# Testing side-chain replacements in a minibinder against phosphoglycolate phosphatase

The target is phosphoglycolate phosphatase from Sulfobacillus thermosulfidooxidans.

Target sequence: MPRYSVVLCDLDGTLSDPKVGITRSVQYALRKMALPSVPKCDELTSFIGPPLHESFIRYGLTEAEAWRAVSYYREYFAVHGLYENDLYPHVKATLERLAHDGVALWLATSKPTGFSEQILDFFGLRPLFTGVVGSEFDGRRSRKVDVLQHIIEQTPGVSRELFLMVGDHEQDILAASTWHMDSVAVEYGYGSPTALYKACPTYLVKQFDEIYPIVKG

Starting binder sequence: MIPYNNLTDSQKSNLVEVIFFAVMVPPELRATEEGWKAKVREMVNRYPGATDEDVEEVAAKVREKLEKR

Computed backbone of the complex, before any changes:
């Protein structure tokens, strides 16, 4: 029996590198907001991981402006940005092995559920997943703790010791801690290394395939 | 922009969702039928080859979402 029977994976910065898609969508939104200066994509990677509305707030927009920016962002993302990403090395093969071994895979993301499902379809990963949980378009369930709560509600009778949360951002690790789950921090994503280490992940990995022996125990 | 007829069914469904959200965020757009329908036309017409029939089809789907709310 594997040590963990339910593996929860973040998407952006964990399974796929969404830099091009996300940052181009942010640039599009900032142009539509008629802001005088639009940063280069390399200057916008802080938008990768956290809920999008919160990221526009941190950028300096008001609540209402941030929702308009999210609306503009989605204009580009829904047609172009959604497909402007690549899987990290070994991701597909590792997920296939875990699913073959009977491990239940869940996507746990701040990204809207519908977009997330389409990204998994784009990479041919959707059949490997038991479930996909993201946010609603109106911002409900955008916090990782709420996403994990939703998954817990859909997995009654599974002990928390059997769950493993895999993510690249401190919000993933802290959300897992809130729900008494073990966690894996992937070091190749977009989260701050300092914040990631301070969140006290159970495991640290440099490549996604390193989770396989962890899951097996 | 790719031609409208090259959008997949999923991309067309995404467009409906995006327009619905766009008209829900600023209250002035959803205040009148003219307002939100203008947004539908603007967004659909960004795609080469989009017809008035395409605009009306998307508008019908957005209307359905507005009424369900």
């Amino acid at each position: 029996m594997p040590r963990y029977s339910v593996v929860l994976c973040d998407l952006d910065g964990t399974l796929s590198d969404p830099k091009v898609g996300i940052t181009r969508s942010v640039q599009y939104a900032l142009r539509k907001m008629a802001l005088p200066s639009v940063p280069k994509c390399d200057e916008l990677t802080s938008f990768i991981g956290p809920p999008l509305h919160e990221s526009f707030i941190r950028y300096g927009l008001t609540e209402a402006e941030a929702w308009r920016a999210v609306s503009y962002y989605r204009e580009y993302f829904a047609v172009h940005g959604l497909y402007e990403n690549d899987l990290y090395p070994h991701v597909k093969a590792t997920l296939e092995r875990l699913a073959h071994d009977g491990v239940a895979l869940w996507l746990a993301t701040s990204k809207p559920t519908g977009f997330s499902e389409q990204i998994l379809d784009f990479f041919g990963l959707r059949p490997l997943f038991t479930g996909v949980v993201g946010s609603e378009f109106d911002g409900r369930r955008s916090r990782k703790v709420d996403v994990l709560q939703h998954i817990i509600e859909q997995t009654p009778g599974v002990s928390r010791e059997l769950f493993l949360m895999v993510g690249d951002h401190e919000q993933d690790i802290l959300a897992a801690s809130t729900w008494h789950m073990d966690s894996v921090a992937v070091e190749y994503g977009y989260g701050s290394p300092t914040a990631l280490y301070k969140a006290c992940p159970t495991y640290l990995v440099k490549q996604f395939d390193e989770i396989y022996p962890i899951v097996k125990g | 922009m790719i031609p409208y007829n090259n959008l997949t069914d999923s991309q067309k469904s995404n467009l409906v969702e995006v327009i619905f959200f766009a008209v829900m965020v600023p209250p002035e757009l959803r205040a009148t039928e003219e307002g939100w329908k203008a947004k539908v036309r603007e967004m659909v017409n960004r795609y080469p080859g989009a017809t008035d029939e395409d605009v009306e089809e998307v508008a019908a789907k957005v209307r359905e979402k507005l009424e369900k709310r």

However plausible they seem, all structures and binding effects described here are computed, not measured.

Mutant 1. Replacing the binder's Phe21 with Leu is predicted to weaken binding greatly. In the starting design, which is the first parent, this ring on helix 1 lies against the target's Trp67, Val70, Ser71, Arg74 and Phe137. The mutant cannot be placed reliably on the target, so its contacts are unknown, but leucine probably lacks the broad, flat surface this patch needs. Phe21 stays.

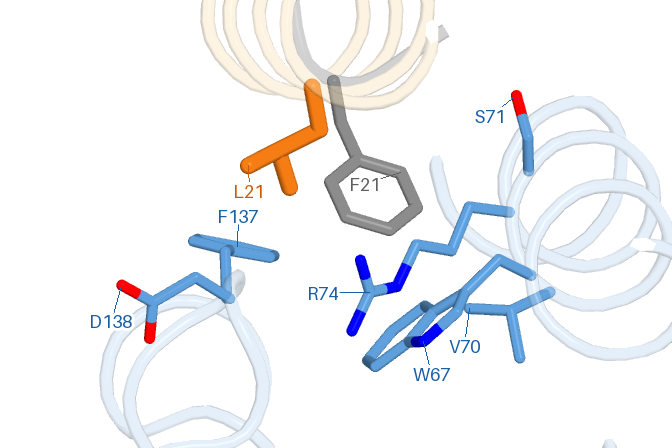
Phe21 to Leu, with the old side chain in gray, the new one in orange, and target residues including Trp67, Arg74 and Phe137 in blue. Only one of the repeated predictions is pictured each time, with dashes for its possible hydrogen bonds; the text counts only contacts that most of the models share.

Mutant 2. Ser10 to Asp, also in helix 1, is computed to be unfavorable. The serine only grazes the target's Gln118, and no dependable bound structure emerges with aspartate. So slight a contact does not explain the loss, and the parent keeps Ser10.

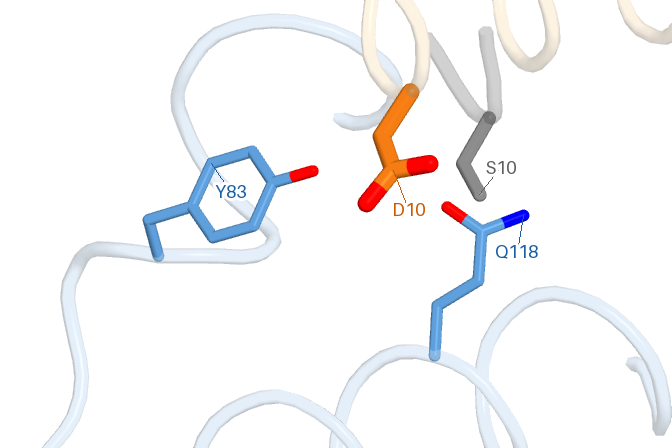
Ser10 to Asp, near target residues Tyr83 and Gln118.

Mutant 3. Asn14 to Val is predicted to boost binding by a large margin. From helix 1, the asparagine touches the target's Phe115 and hydrogen-bonds to its Gln118 and the backbone of its Ala78. Valine gives up both bonds and nestles against target Gly114, Phe115 and Gln118. Elsewhere, binder Gln11 gains contact with target Gln118, and binder Phe21 with target Asp138. A compact nonpolar group may suit this spot better than an amide, which must shed water to bind. This mutant becomes the parent.

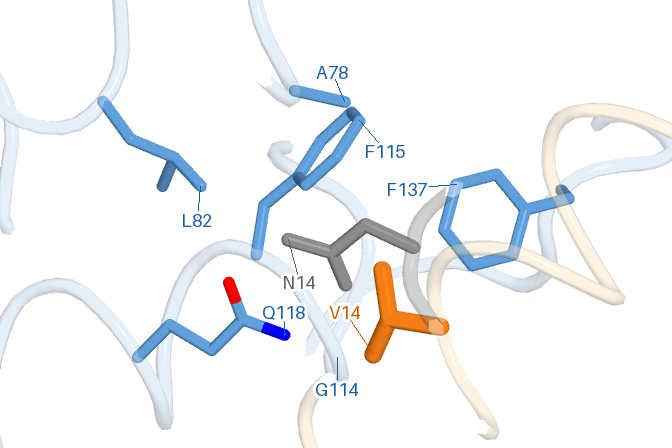
Asn14 to Val, among target residues including Ala78, Gly114, Phe115 and Gln118.

Mutant 4. At the binder's N-terminus, Met1 to Tyr is predicted to diminish binding. Both side chains rest against the target's Val79 and His80, and tyrosine adds a hydrogen bond to His80. The contacts leave the loss unexplained, a reminder that an extra hydrogen bond guarantees no gain. Met1 is retained.

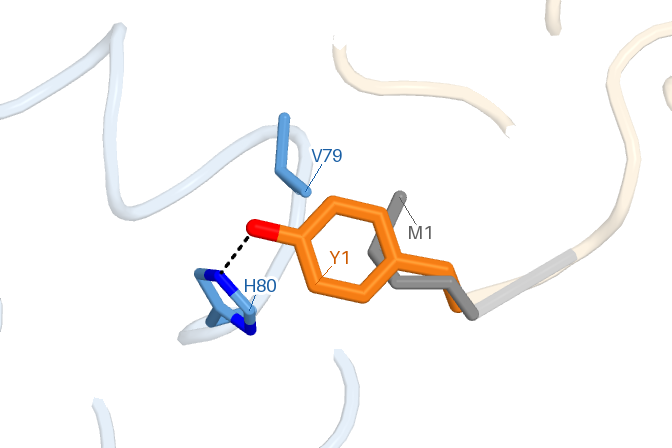
Met1 to Tyr, beside target residues Val79 and His80.

Mutant 5. Lys39 to Arg, in helix 3, is computed to be strongly unfavorable. Either residue forms a salt bridge with the target's Glu75, but arginine also brings its positive charge near the target's Lys32. That repulsion may contribute to the loss, even though binder Glu42 no longer sits close to the like-charged Glu75. The replacement is dropped.

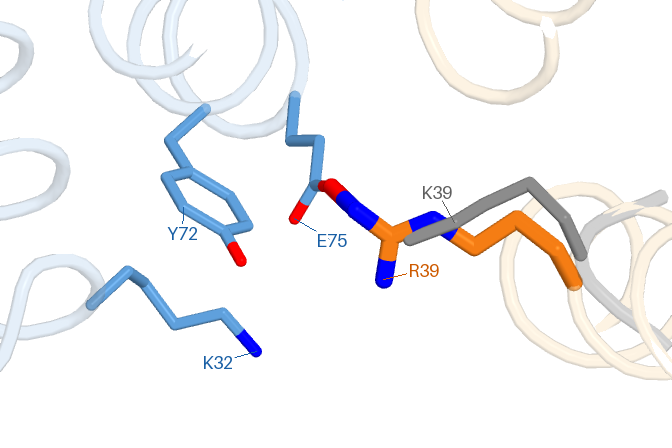
Lys39 to Arg, with target residues Lys32, Tyr72 and Glu75.

Mutant 6. Changing Val14 to Gln is predicted to weaken binding. Glutamine keeps valine's contacts with the target's Gly114, Phe115 and Gln118 and reaches Phe137 as well. It also returns a polar amide to the site, with no hydrogen bond to the target to repay the likely cost of burying it. Val14 remains.

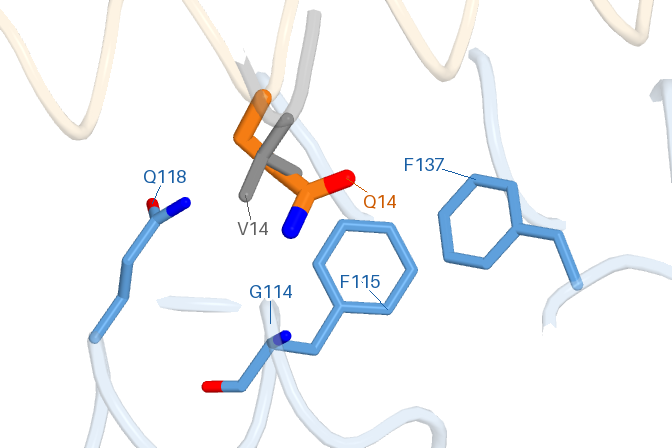
Val14 to Gln, with target residues Gly114, Phe115, Gln118 and Phe137.

Mutant 7. Met43 to Tyr is predicted to diminish binding sharply. Old and new side chains both lean from helix 3 onto the target's Glu75, but in the mutant, binder Val18 loses its contact with target Arg74. The rigid ring may fit less easily than flexible methionine and disturb the neighboring packing. The parent is unchanged.

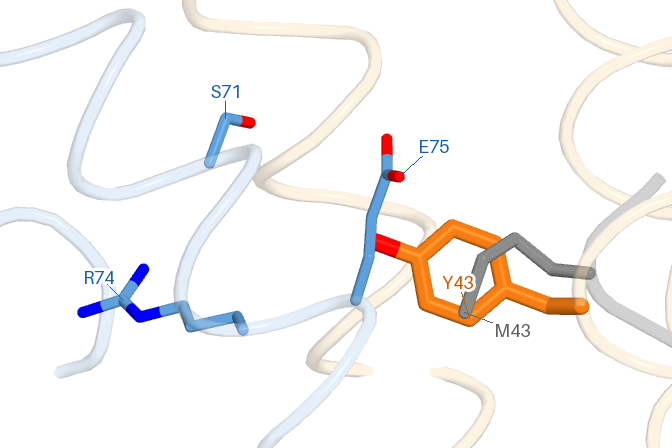
Met43 to Tyr, near target residues Ser71, Arg74 and Glu75.

Mutant 8. Arg46 to Glu, a charge reversal in helix 3, is computed to be unfavorable. Arginine makes a hydrogen bond to the target's Tyr28 and a salt bridge with its Glu75, whereas glutamate simply lies against its Val79. The cause could be the lost bonds or the new negative charge in the neighborhood of Glu75, and this mutant alone cannot separate the two. Arg46 stays.

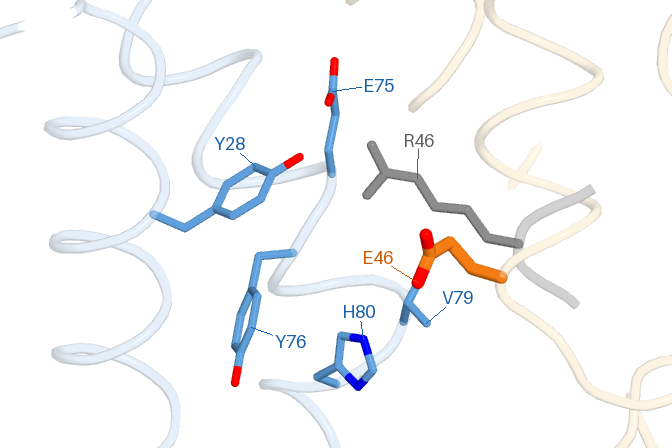
Arg46 to Glu, with target residues including Tyr28, Glu75 and Val79.

Mutant 9. Gln11 to Met leaves predicted binding about the same. Both residues reach from helix 1 to the target's Gln118, which suggests that this contact does not depend on the amide. The parent keeps Gln11.

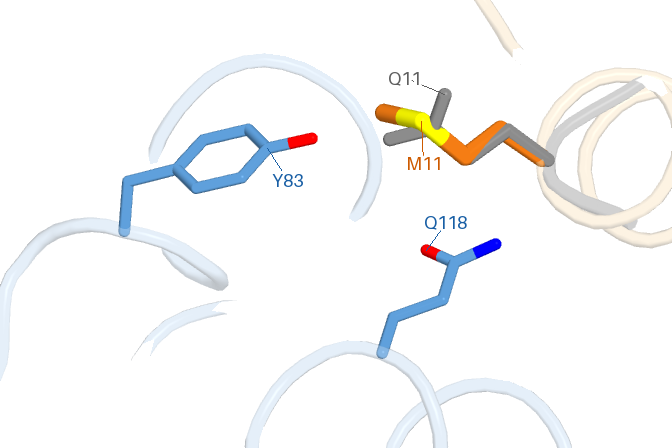
Gln11 to Met, beside target residues Tyr83 and Gln118.

Mutant 10. Arg46 to Leu is computed to be roughly neutral. Like glutamate, leucine loses the bonds to the target's Tyr28 and Glu75 and settles against its Val79. Nonpolar contact can apparently stand in for those bonds, so glutamate's problem is more likely its negative charge or its poor match to valine. With no gain, the replacement is not carried forward.

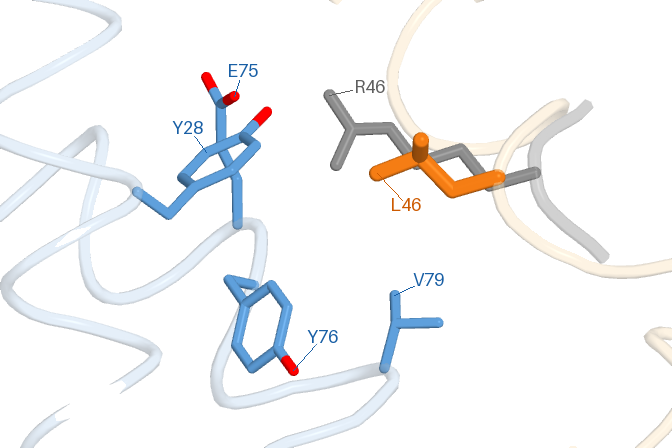
Arg46 to Leu, with target residues Tyr28, Glu75, Tyr76 and Val79.

Mutant 11. Val14 to Tyr is predicted to weaken binding. Tyrosine still touches the target's Gly114 and Phe115, trades Gln118 for Phe137, and hydrogen-bonds to the Gly114 backbone. Asparagine, glutamine and tyrosine all trail valine, so the site seems to prefer a small nonpolar side chain over longer reach or added hydrogen bonds. Val14 is kept.

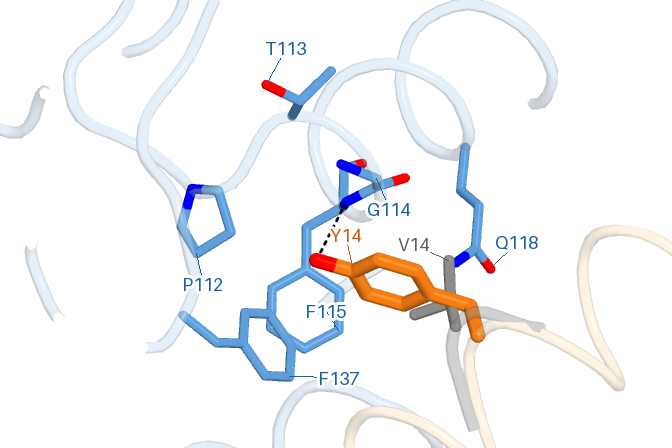
Val14 to Tyr, among target residues including Gly114, Phe115, Gln118 and Phe137.

Mutant 12. In helix 2, Glu28 to Asp is predicted to strengthen binding. The replacement shortens the side chain and preserves its charge. Neither residue has a persistent contact with the target, so the contacts do not explain the gain, although an effect on the binder's own shape is possible. This mutant, carrying Val14 and Asp28, is the new parent.

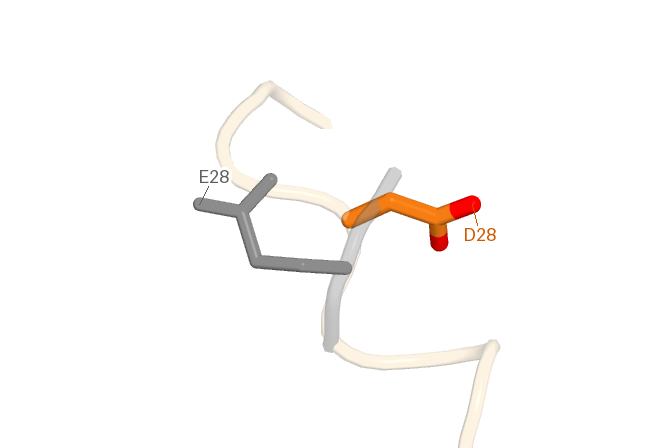
Glu28 to Asp, with no target residue close enough to be drawn.

Mutant 13. Phe21 to Asp is computed to be highly unfavorable. The parent's ring covers the target's Trp67, Val70 and Ser71, and aspartate exchanges that packing for a salt bridge with target Arg74. Binder Val18 gains contacts with target Ala78 and Phe137, and binder Arg46 hydrogen-bonds to the backbone of target Glu75, but these do not compensate. As with leucine, the missing aromatic surface is the likely cause. Phe21 stays.

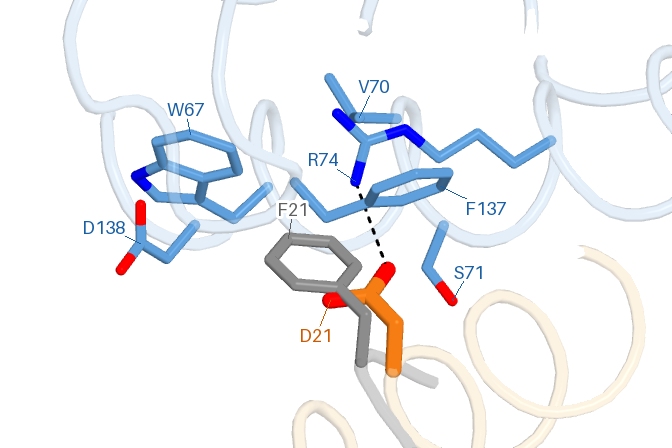
Phe21 to Asp, with target residues including Trp67, Val70, Ser71 and Arg74.

Mutant 14. Pro26 to Asn, in the loop after helix 1, is predicted to boost binding. Proline scarcely reaches the target's Arg68, while asparagine rests against it. Binder Phe21 also regains contact with target Arg74, and binder Val25 with target Trp67. Removing proline's backbone constraint may let the end of the helix settle more closely. Asn26 joins Val14 and Asp28 in the parent.

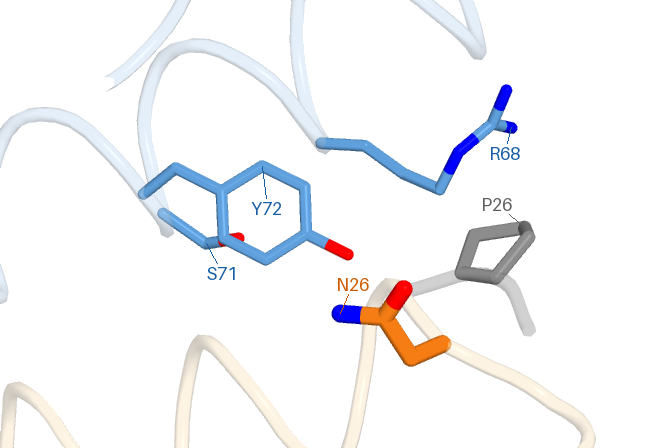
Pro26 to Asn, near target residues Arg68, Ser71 and Tyr72.

Mutant 15. Lys39 to Tyr makes little difference to predicted binding. The salt bridge with the target's Glu75 gives way to a hydrogen bond and packing with the same residue. Binder Asn26 and Arg46 gain hydrogen bonds to target Tyr72 and the Glu75 backbone, respectively, and binder Glu42 is no longer near Glu75. Against that, binder Phe21 loses target Arg74 and binder Val25 loses target Arg68. These shifts may cancel, and a positive charge at position 39 appears dispensable. Lys39 is retained.

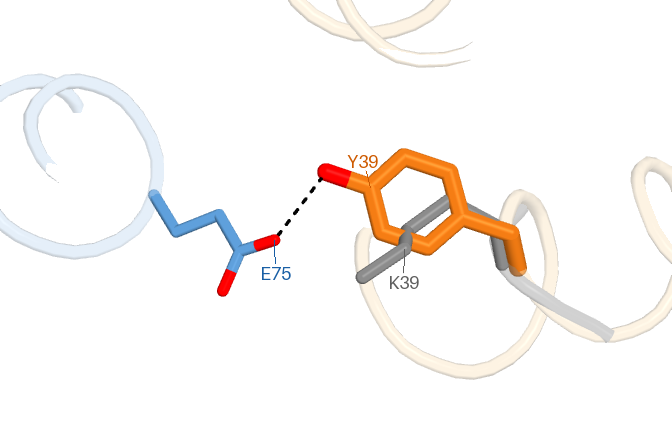
Lys39 to Tyr, beside target residue Glu75.

Mutant 16. Gln11 to Ala is computed to be about neutral. In this parent, glutamine hydrogen-bonds to the target's Tyr83 and lies along its Gln118, while alanine only brushes Gln118. Together with the methionine result, this suggests that position 11 contributes little. The parent is unchanged.

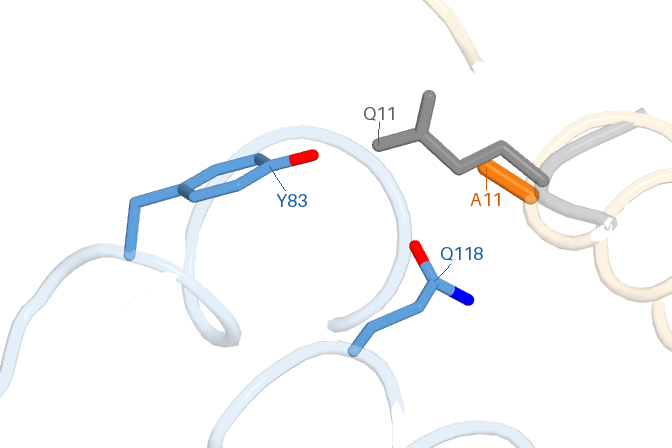
Gln11 to Ala, with target residues Tyr83 and Gln118.

Mutant 17. Ala22 to Gly, in helix 1, is predicted to leave binding much as it is. Both residues make only marginal contact with the target's Ser71. Binder Phe21 loses contact with target Val70, and binder Lys39 comes near target Lys32, with no evident net cost, so closeness to Lys32 may not fully explain the earlier Arg39 result. Ala22 stays.

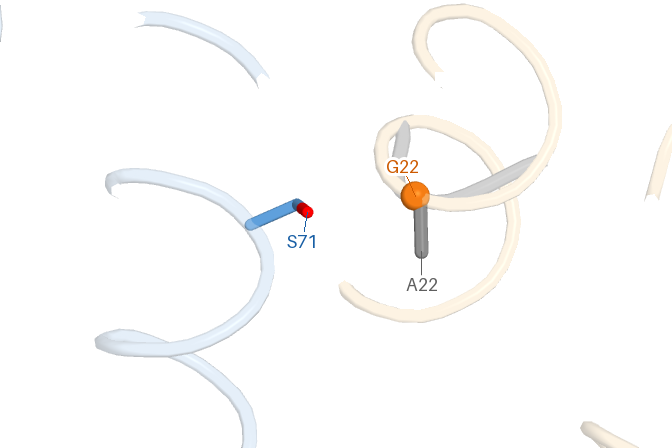
Ala22 to Gly, next to target residue Ser71.

The best design overall combines Asn14 to Val, Glu28 to Asp and Pro26 to Asn. It is predicted to bind far better than the starting design, and its interface is modelled with confidence.

Final binder sequence: MIPYNNLTDSQKSVLVEVIFFAVMVNPDLRATEEGWKAKVREMVNRYPGATDEDVEEVAAKVREKLEKR

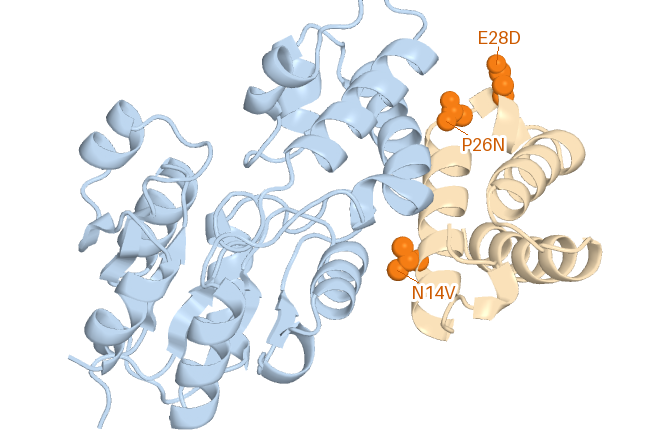
The final complex, with the target in pale blue, the binder in pale orange and the side chains that differ from the start as orange spheres.

Against this target, the predictions favor well-fitted nonpolar packing from helix 1. Binder position 21 does best with an aromatic ring across the target's Trp67, Val70, Ser71, Arg74 and Phe137. Position 14 does best with a small nonpolar side chain against target Gly114, Phe115 and Gln118. Beyond the helix, asparagine is preferred to proline at position 26, beside target Arg68, and aspartate to glutamate at position 28, for reasons the contacts do not reveal.

Helix 3 faces the target's Glu75. Here the predictions favor flexible methionine at binder position 43, and accept lysine or tyrosine at 39 and arginine or leucine at 46, so either salt bridge can individually be replaced. Back in helix 1, position 11 tolerates methionine or alanine, and position 22 tolerates glycine.

The predictions argue against leucine or aspartate at 21, larger or more polar residues at 14, arginine at 39, tyrosine at 1 or 43, aspartate at 10 and glutamate at 46. At positions 14 and 21 especially, they reward matching shape and nonpolar character over an added hydrogen bond or salt bridge.